A glutamate juts from a helix of the Doc toxin (death on curing protein) of Actinomycetes, placing a negative charge beside a stretch of aliphatic side chains. This mixed surface was the target of a 71-residue minibinder. Nothing was assayed: every structure and every effect on binding described here was predicted by a model.

The target sequence was: MTYLIVLGGDAEDDIVGILEWSVNHFGSSVRDGYLALIEAVLARIADDPELPGSRDRDDLGLGLRTVHLRTGRDEVSPAVRRIANPRHFVVYRQVDEVIEVVRLLHDAMHIPARRILE

The starting binder was: MTAEEEGRARVNSVKDPNLRAFYLKFYERGIKFAKKNGLSEEQTKAQLDALFDIANIDDRLYRKAMGLENQ

Structure prediction before any mutation:
Amino acid sequence: MTYLIVLGGDAEDDIVGILEWSVNHFGSSVRDGYLALIEAVLARIADDPELPGSRDRDDLGLGLRTVHLRTGRDEVSPAVRRIANPRHFVVYRQVDEVIEVVRLLHDAMHIPARRILE
Amino acid sequence: MTAEEEGRARVNSVKDPNLRAFYLKFYERGIKFAKKNGLSEEQTKAQLDALFDIANIDDRLYRKAMGLENQ
């Protein structure tokens, strides 16, 4: 069953911020690659909100789940820039037949000192 | 003519007032970013296009998954 994705206002702002950061630091091809990657991951969530690699995150809020953007790298068209080491995970929750995307957050809790340059 | 004028025309062409307000929000943010960072006309147009894509991502995903994109 495919679910309806709804982007919360904070999630929309997070996505725009990622694209702004991408174009400023890496240029248009990386921005476009990040957008494609984000959409690919959202499509996977819509198909199965409990997809492999997702986690229950009730510690962030009741009913929340997360999935890292890295899980969608192989779902993106080869015509766009591949994001080899994406840095964000999607926070979402299912409410009835709707999946609300709450945030896209940087994976700081997965950044040991040796990965600062990634 | 300019990326700013073209983008505003896209916002104004949206008939549904709720969706138009959505497009306007992204347009304003995209223009503010473009001016702050000195983007060229081509870069500004591409930035606006990317932000406008966000405005319909849920409908695009639903249509693709249901096989409606061929209609």
């Amino acid at each position: 069953m495919t679910y309806l994705i709804v982007l919360g206002g904070d999630a929309e702002d997070d996505i725009v911020g990622i694209l702004e950061w991408s174009v400023n630091h890496f240029g248009s091809s990386v921005r476009d690659g990040y957008l494609a990657l984000i959409e690919a991951v959202l499509a996977r969530i819509a198909d199965d909100p409990e997809l492999p690699g997702s986690r229950d995150r009730d510690d962030l809020g009741l009913g929340l789940r997360t999935v890292h953007l890295r899980t969608g790298r192989d779902e993106v068209s080869p015509a766009v820039r591949r994001i080899a080491n994406p840095r964000h995970f999607v926070v979402y929750r299912q409410v009835d037949e709707v999946i609300e995307v709450v945030r896209l957050l940087h994976d700081a809790m997965h950044i040991p000192a040796r990965r600062i340059l990634e | 003519m300019t990326a700013e004028e073209e983008g505003r025309a896209r916002v104004n062409s949206v008939k549904d007032p709720n969706l138009r307000a959505f497009y306007l929000k992204f347009y304003e943010r995209g223009i503010k970013f473009a001016k702050k960072n000195g983007l060229s006309e081509e870069q500004t147009k591409a930035q606006l296009d990317a932000l406008f894509d966000i405005a319909n991502i849920d409908d695009r995903l639903y249509r693709k998954a249901m096989g409606l994109e061929n209609q």

That glutamate, Glu12, met Phe22, Lys25 and Phe26 of the binder's second helix, while binder Arg29 paired with target Asp13 and Glu20. The binder's third helix laid Leu51, Ile54, Ile57 and Leu61 along the aliphatic stretch. Each mutant was made from the best design so far, the incumbent, and compared with it. Substitutions were carried forward only when a mutant replaced the incumbent.

Owing to F26V and L51I, the modelled complex weakened greatly. Binder Phe26 had rested against target Glu12 and Val16, and Leu51 had reached the same valine from the third helix. The mutant could not be placed reliably. A smaller side chain at 26 and β-branching in both helices may have spoiled the packing around Val16, but the two effects could not be separated.

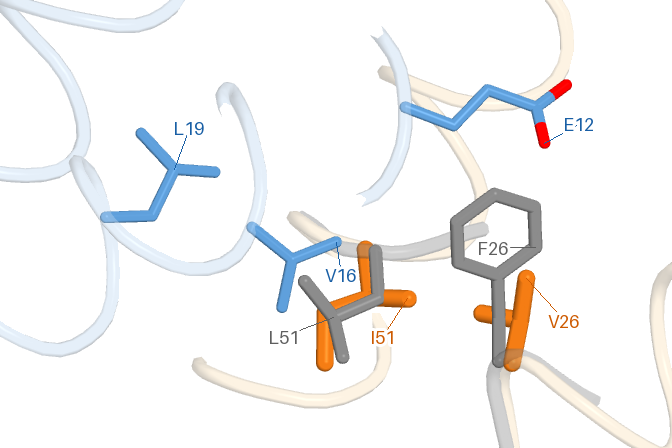
F26V and L51I laid onto the earlier pose, with old side chains in gray, new ones in orange and target Glu12, Val16 and Leu19 in blue. Each close-up shows one of several predicted models, with close polar atoms joined by dashes; the text goes by what most predictions agree on, which may be fewer bonds.

The next case was L51P with I54E, a pair predicted to hurt binding severely. Binder Leu51 had touched target Val16, and Ile54 had lain against Ile15, Val16 and Leu19. No dependable arrangement emerged for the mutant. Either change could have been responsible, since proline interrupts a helix's hydrogen bonds and a carboxylate is costly to bury among hydrocarbons.

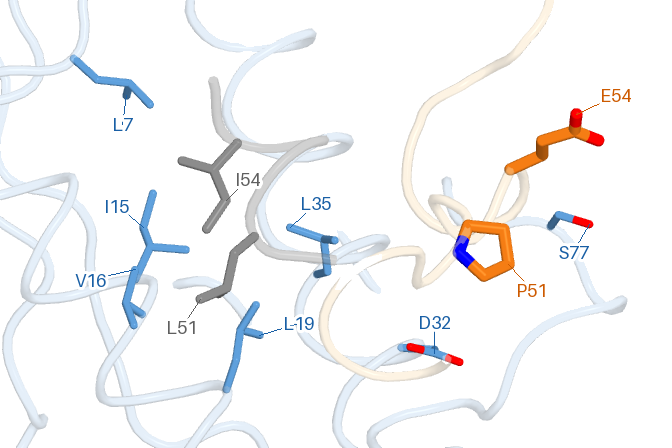
L51P and I54E laid onto the earlier pose, near target Ile15, Val16 and Leu19.

For F22E, the computed outcome was a far looser binder than the incumbent. The ring of binder Phe22 had packed against target Glu12, and its replacement left the binding geometry uncertain. Setting one glutamate beside another probably exchanged a packing contact for repulsion.

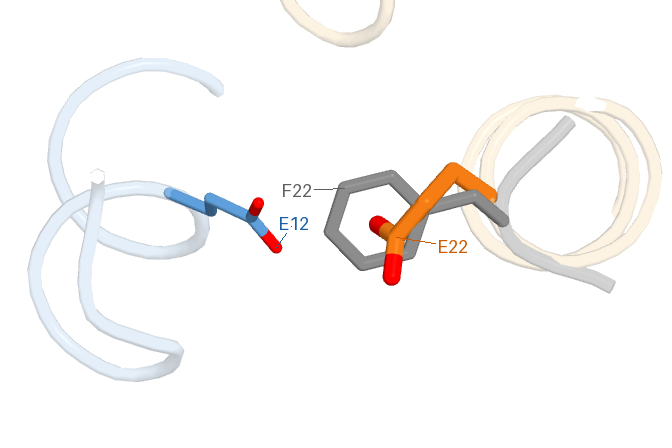
F22E beside target Glu12.

Given R29H, the model expected sharply diminished binding. Binder Arg29 had formed salt bridges with target Asp13 and Glu20 while leaning on Val16. Histidine is shorter and mostly neutral, and the mutant found no well-defined position. In this starting background, the interface seemed to depend on arginine's reach or charge.

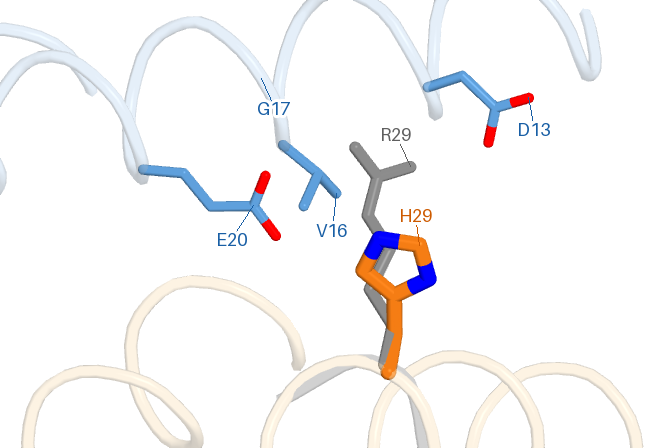
R29H laid onto the earlier pose, near target Asp13, Val16 and Glu20.

The A46N mutant, set against the incumbent, was a stronger predicted binder and took its place. Binder Ala46 had only grazed target Arg31, and Asn46 lay just within reach of Glu20, Val23 and Asn24. The whole binder shifted, however. Its Ala50 settled on target Val16 and Leu19, its Arg29 traded a salt bridge with Glu20 for one with Glu12, and both Phe26 and Arg29 left Val16. Since the asparagine's own contacts were faint, the gain plausibly came from this reseating.

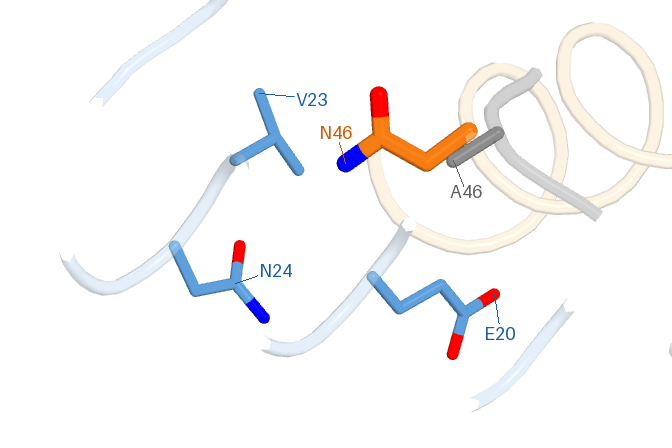
A46N near target Glu20, Val23 and Asn24, with the old binder laid onto the new pose.

Owing to R29E and I54K, the complex was predicted to weaken greatly. In the new incumbent, binder Arg29 paired with target Glu12 and Asp13 and hydrogen-bonded to the backbone of Gly9, while Ile54 touched Glu12 and Ile15. The mutant had no trustworthy placement. Charge reversal opposite the acids was a likely liability, as was an ammonium group near Ile15, though neither was tested alone.

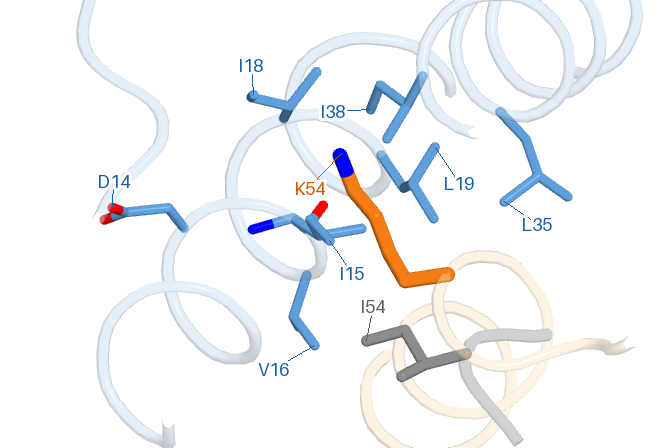
I54K laid onto the earlier pose, near target Ile15, Val16, Leu19 and Leu35.

D58Y came next, and it made no appreciable difference to predicted binding. Binder Asp58 had sat close to the like charge of target Glu12. Tyr58 instead hydrogen-bonded to that glutamate and to the backbone of target Leu7, against which it also packed. These apparently favorable contacts did not explain the level result, and the incumbent stayed.

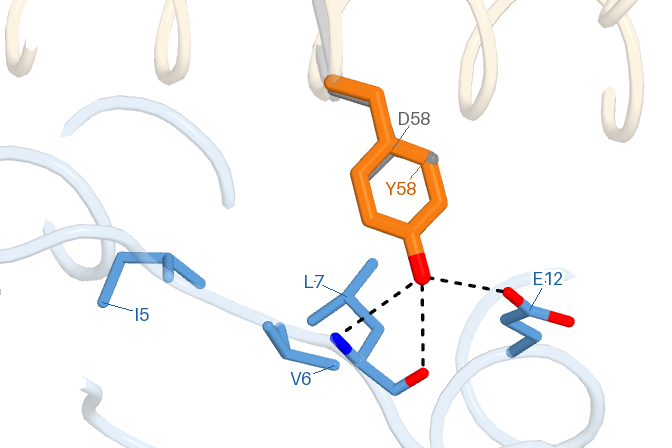
D58Y with target Ile5, Val6, Leu7 and Glu12.

For R29T with K64M, the prediction was a much looser complex. The binder adopted a different pose, in which Thr29 hydrogen-bonded to target Glu20 in place of arginine's ties to Gly9, Glu12 and Asp13. Binder Lys64 had paired with target Asp47 and touched Thr2 and Ala43, whereas Met64 held no lasting contact. Salt bridges thus vanished at widely separated sites, and the share of each in the loss was unknown.

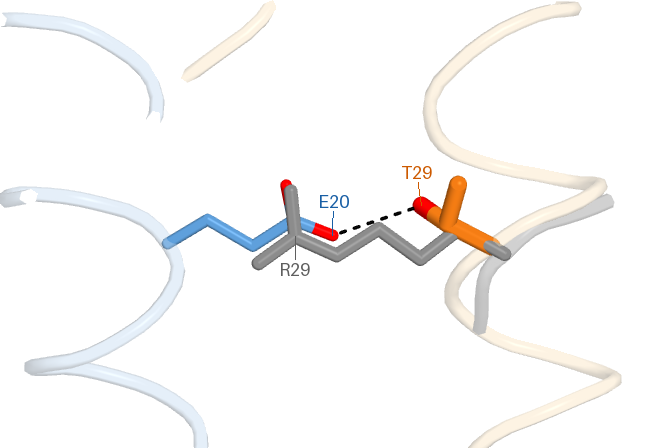
R29T near target Glu20, with the old binder laid onto the new pose.

Given Q47F and A65V, binding was expected to fall steeply. Binder Gln47 had merely brushed target Val16 and Glu20, and Ala65 had rested on Leu4. The model could not settle on a geometry for the mutant. Added bulk at either position might have prevented close approach, but such modest original contacts offered no firm explanation.

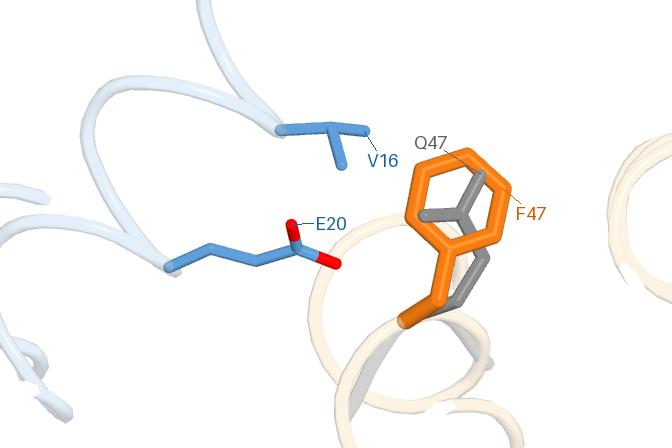
Q47F laid onto the earlier pose, near target Val16 and Glu20.

The L61F mutant was a far weaker predicted binder than the incumbent. Binder Phe61 touched target Ile5, Leu42 and Ala43, just as leucine had. Nearby, however, binder Ile57 lost target Leu35, and Lys64 lost Ala43. The larger ring may have propped this part of the helix away from the surface, keeping its own partners at its neighbors' expense.

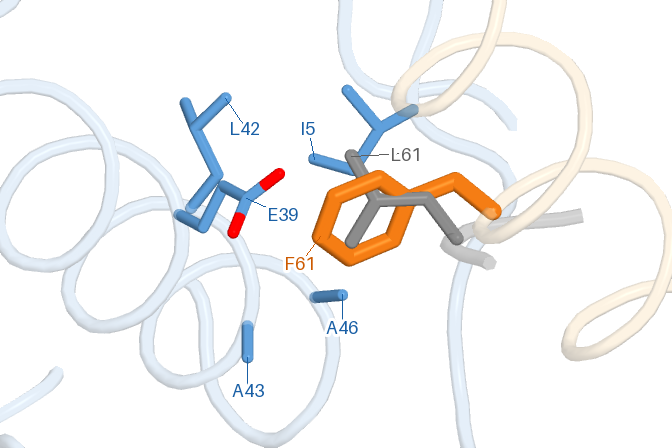
L61F with target Ile5, Leu42 and Ala43.

Owing to R29W, the computed complex became much weaker. The mutant gave up the arginine that had engaged target Gly9, Glu12 and Asp13, and no convincing pose remained. A bulky, neutral indole cannot form salt bridges, and it presumably fitted this acidic patch poorly.

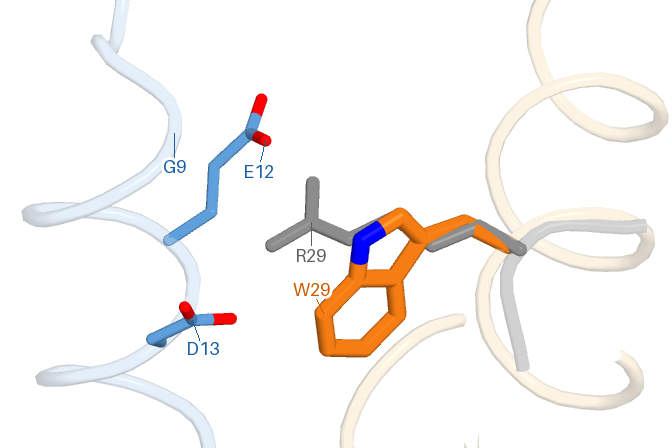
R29W laid onto the earlier pose, near target Gly9, Glu12 and Asp13.

The next case was I54F with D58Y, a pair predicted to help binding, and both joined A46N in a new incumbent. Where binder Ile54 had touched target Glu12 and Ile15, Phe54 spanned Leu7, Ile15, Leu19, Leu35 and Leu42, reaching the strand and both helices of the site. Binder Tyr58 replaced the acid near Glu12, packed against target Ile5 and Leu7, and hydrogen-bonded to their backbones. Elsewhere, binder Lys25 gained a salt bridge with target Glu12, although Ala50 left Val16 and Leu19 and Asp53 lost its bridge to Arg31. Because D58Y alone had been neutral, the gain pointed to Phe54 filling a hydrophobic groove. Whether it needed the tyrosine beside it was not tested.

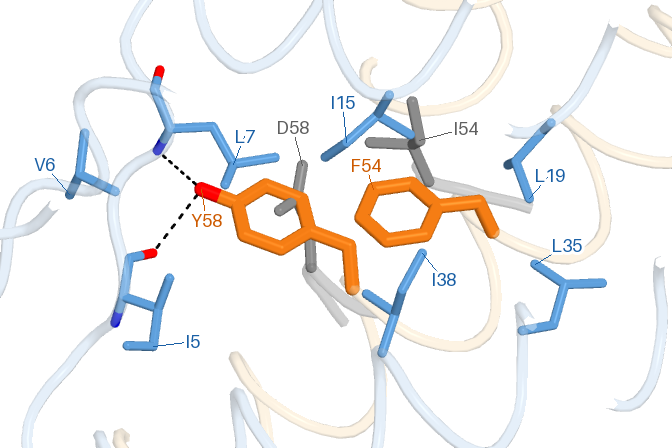
I54F and D58Y with target Ile5, Leu7, Ile15, Leu19 and Leu35.

For N46Q with I57M, the modelled outcome was a looser binder. Binder Asn46 now packed against target Val23 and hydrogen-bonded to Asn24, whereas the longer Gln46 only skimmed Val23, Ser28 and Arg31. Met57 kept isoleucine's contacts with target Leu35 and Glu39. On the binder's second helix, Lys25 and Phe26 lost their packing against target Glu12, while Phe26 and Arg29 picked up Val16. The missing bond to Asn24 was a plausible cause, but the more flexible methionine could also have contributed.

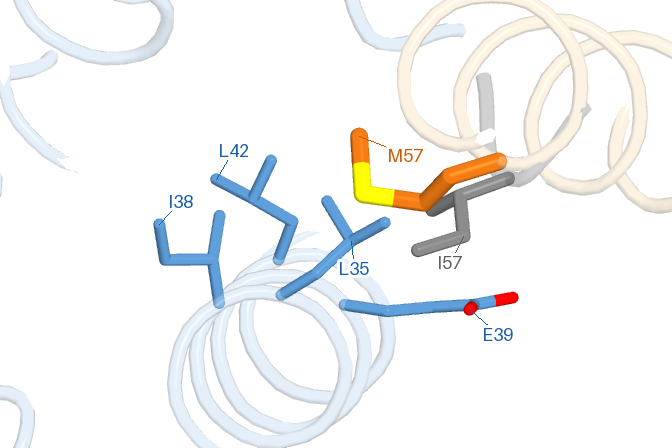
I57M with target Leu35, Ile38, Glu39 and Leu42.

Given L51I and K64N, the model expected greatly diminished binding. Binder Ile51 still met target Val16, but Asn64 kept neither lysine's salt bridge with Asp47 nor its contact with Thr2. The pose shifted, taking binder Arg29 away from target Gly9 and toward Val16 and Glu20. Both mutants lacking Lys64 had thus fared badly, which suggested a role for its charge, although each carried a second substitution.

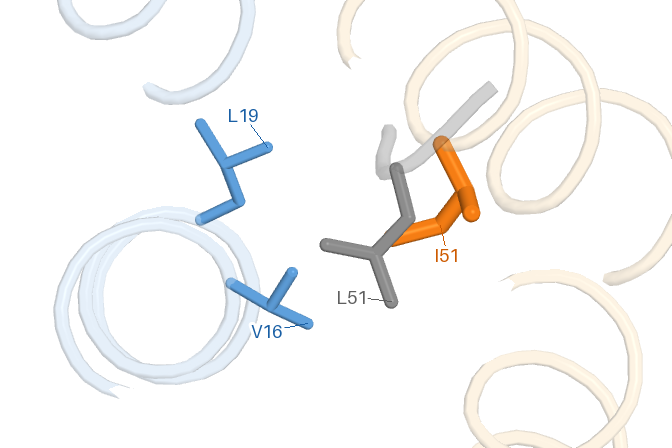
L51I with target Val16 and Leu19.

The mutant bearing L39H and L61I, set against the incumbent, was a weaker predicted binder. Leu39, in a binder loop, had lain against target Glu20, while His39 scarcely reached Asn24. At binder position 61, isoleucine kept target Leu42 but exchanged Ala43 for Ile5, and binder Asp53 lost Leu35. Poorer packing at either substituted site could have accounted for the decline.

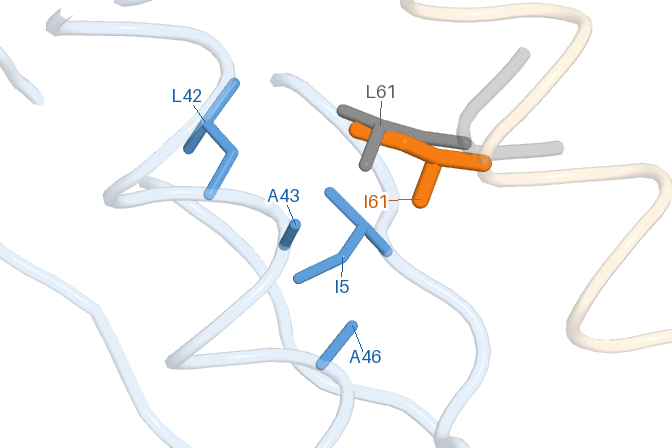
L61I with target Ile5, Leu42 and Ala43.

With R29H, now made in the current incumbent, the predicted complex stayed about as stable as before. Binder His29 hydrogen-bonded to target Glu12 and Asp13 and packed against Glu12, replacing arginine's salt bridges and forgoing Gly9. The same substitution had been very costly in the starting design. The shifted pose and the anchoring by Phe54 and Tyr58 may have made neutral hydrogen bonds sufficient here. Arginine was retained.

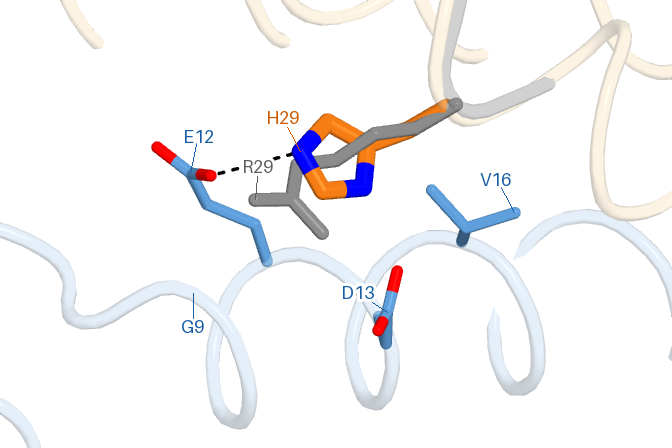
R29H with target Gly9, Glu12, Asp13 and Val16.

L51V came next and left computed binding essentially unchanged. Like leucine, binder Val51 touched target Val16. Target Leu19 lost its contact with binder Phe54 but gained one with Ala50, so small adjustments apparently absorbed the shorter side chain. β-Branching at 51 was therefore tolerable in this background, though the incumbent kept its leucine.

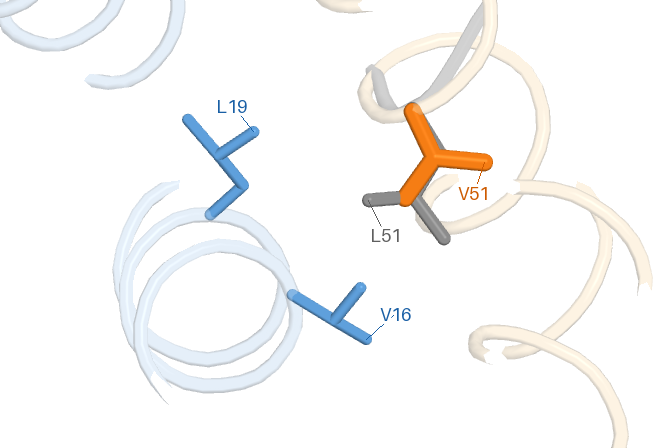
L51V with target Val16 and Leu19.

For D53E, the prediction was a binder on par with the incumbent. Binder Asp53 had packed against target Leu35 while lying near the like charge of Asp32. Glu53 kept the packing without that close approach. The repulsion it relieved was presumably minor, and the substitution was not carried forward.

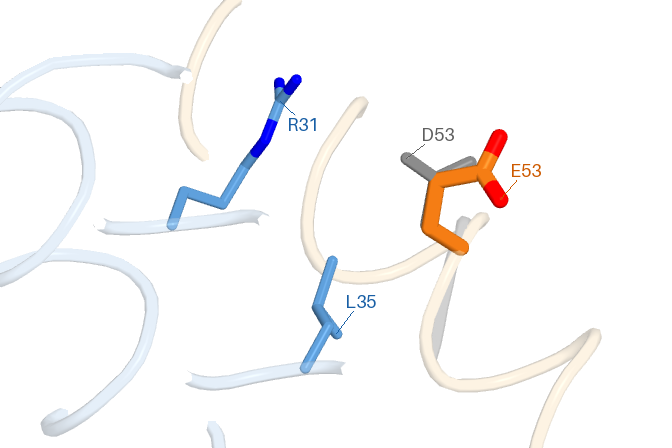
D53E with target Arg31 and Leu35.

Given Q43E, the model expected roughly unaltered binding, and the incumbent stood. Binder Gln43 and Glu43 both packed against target Asn24 and hydrogen-bonded to it through their own backbone. A main-chain bond and a side chain of nearly identical shape probably made the added charge immaterial.

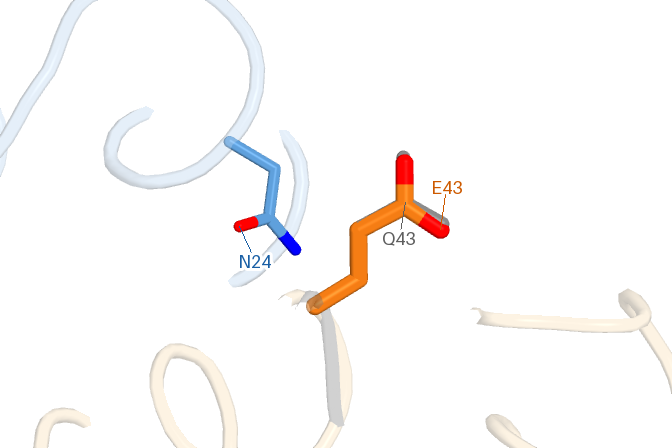
Q43E beside target Asn24.

The best design overall carried A46N, I54F and D58Y. It had a confidently modelled interface and was predicted to bind far better than the start.

Its sequence was: MTAEEEGRARVNSVKDPNLRAFYLKFYERGIKFAKKNGLSEEQTKNQLDALFDFANIYDRLYRKAMGLENQ

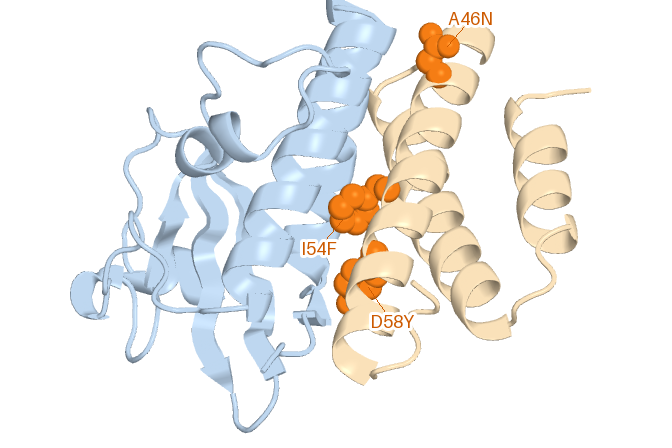
The whole final complex, with the target in pale blue, the binder in pale orange and the side chains that differ from the start as orange spheres.

Taken together, the predictions favored a binder whose third helix filled the target's aliphatic groove with side chains of the proper size. Position 54 was best served by phenylalanine among target Leu7, Ile15, Leu19, Leu35 and Leu42, accompanied by a tyrosine at 58 that bonded to the strand backbone. Leucine was preferred at 61, against target Leu42 and Ala43, while either leucine or valine at 51 could cover Val16. Around this core, the model favored binder Asn46 beside target Asn24 and positive charges facing the target's acids: Lys25 and Arg29 at the Glu12 and Asp13 patch, and Lys64 at Asp47. Binder Arg60 paired with target Glu39 but, like Lys25, was never varied. Binder positions 43 and 53 accepted glutamate, and 29 accepted histidine only in the improved interface. The predictions argued against an acid at 22, tryptophan at 29 and phenylalanine at 61. Less directly, through double mutants, they also disfavored a charge at 54, an acid at 29, proline within the third helix and the loss of Lys64.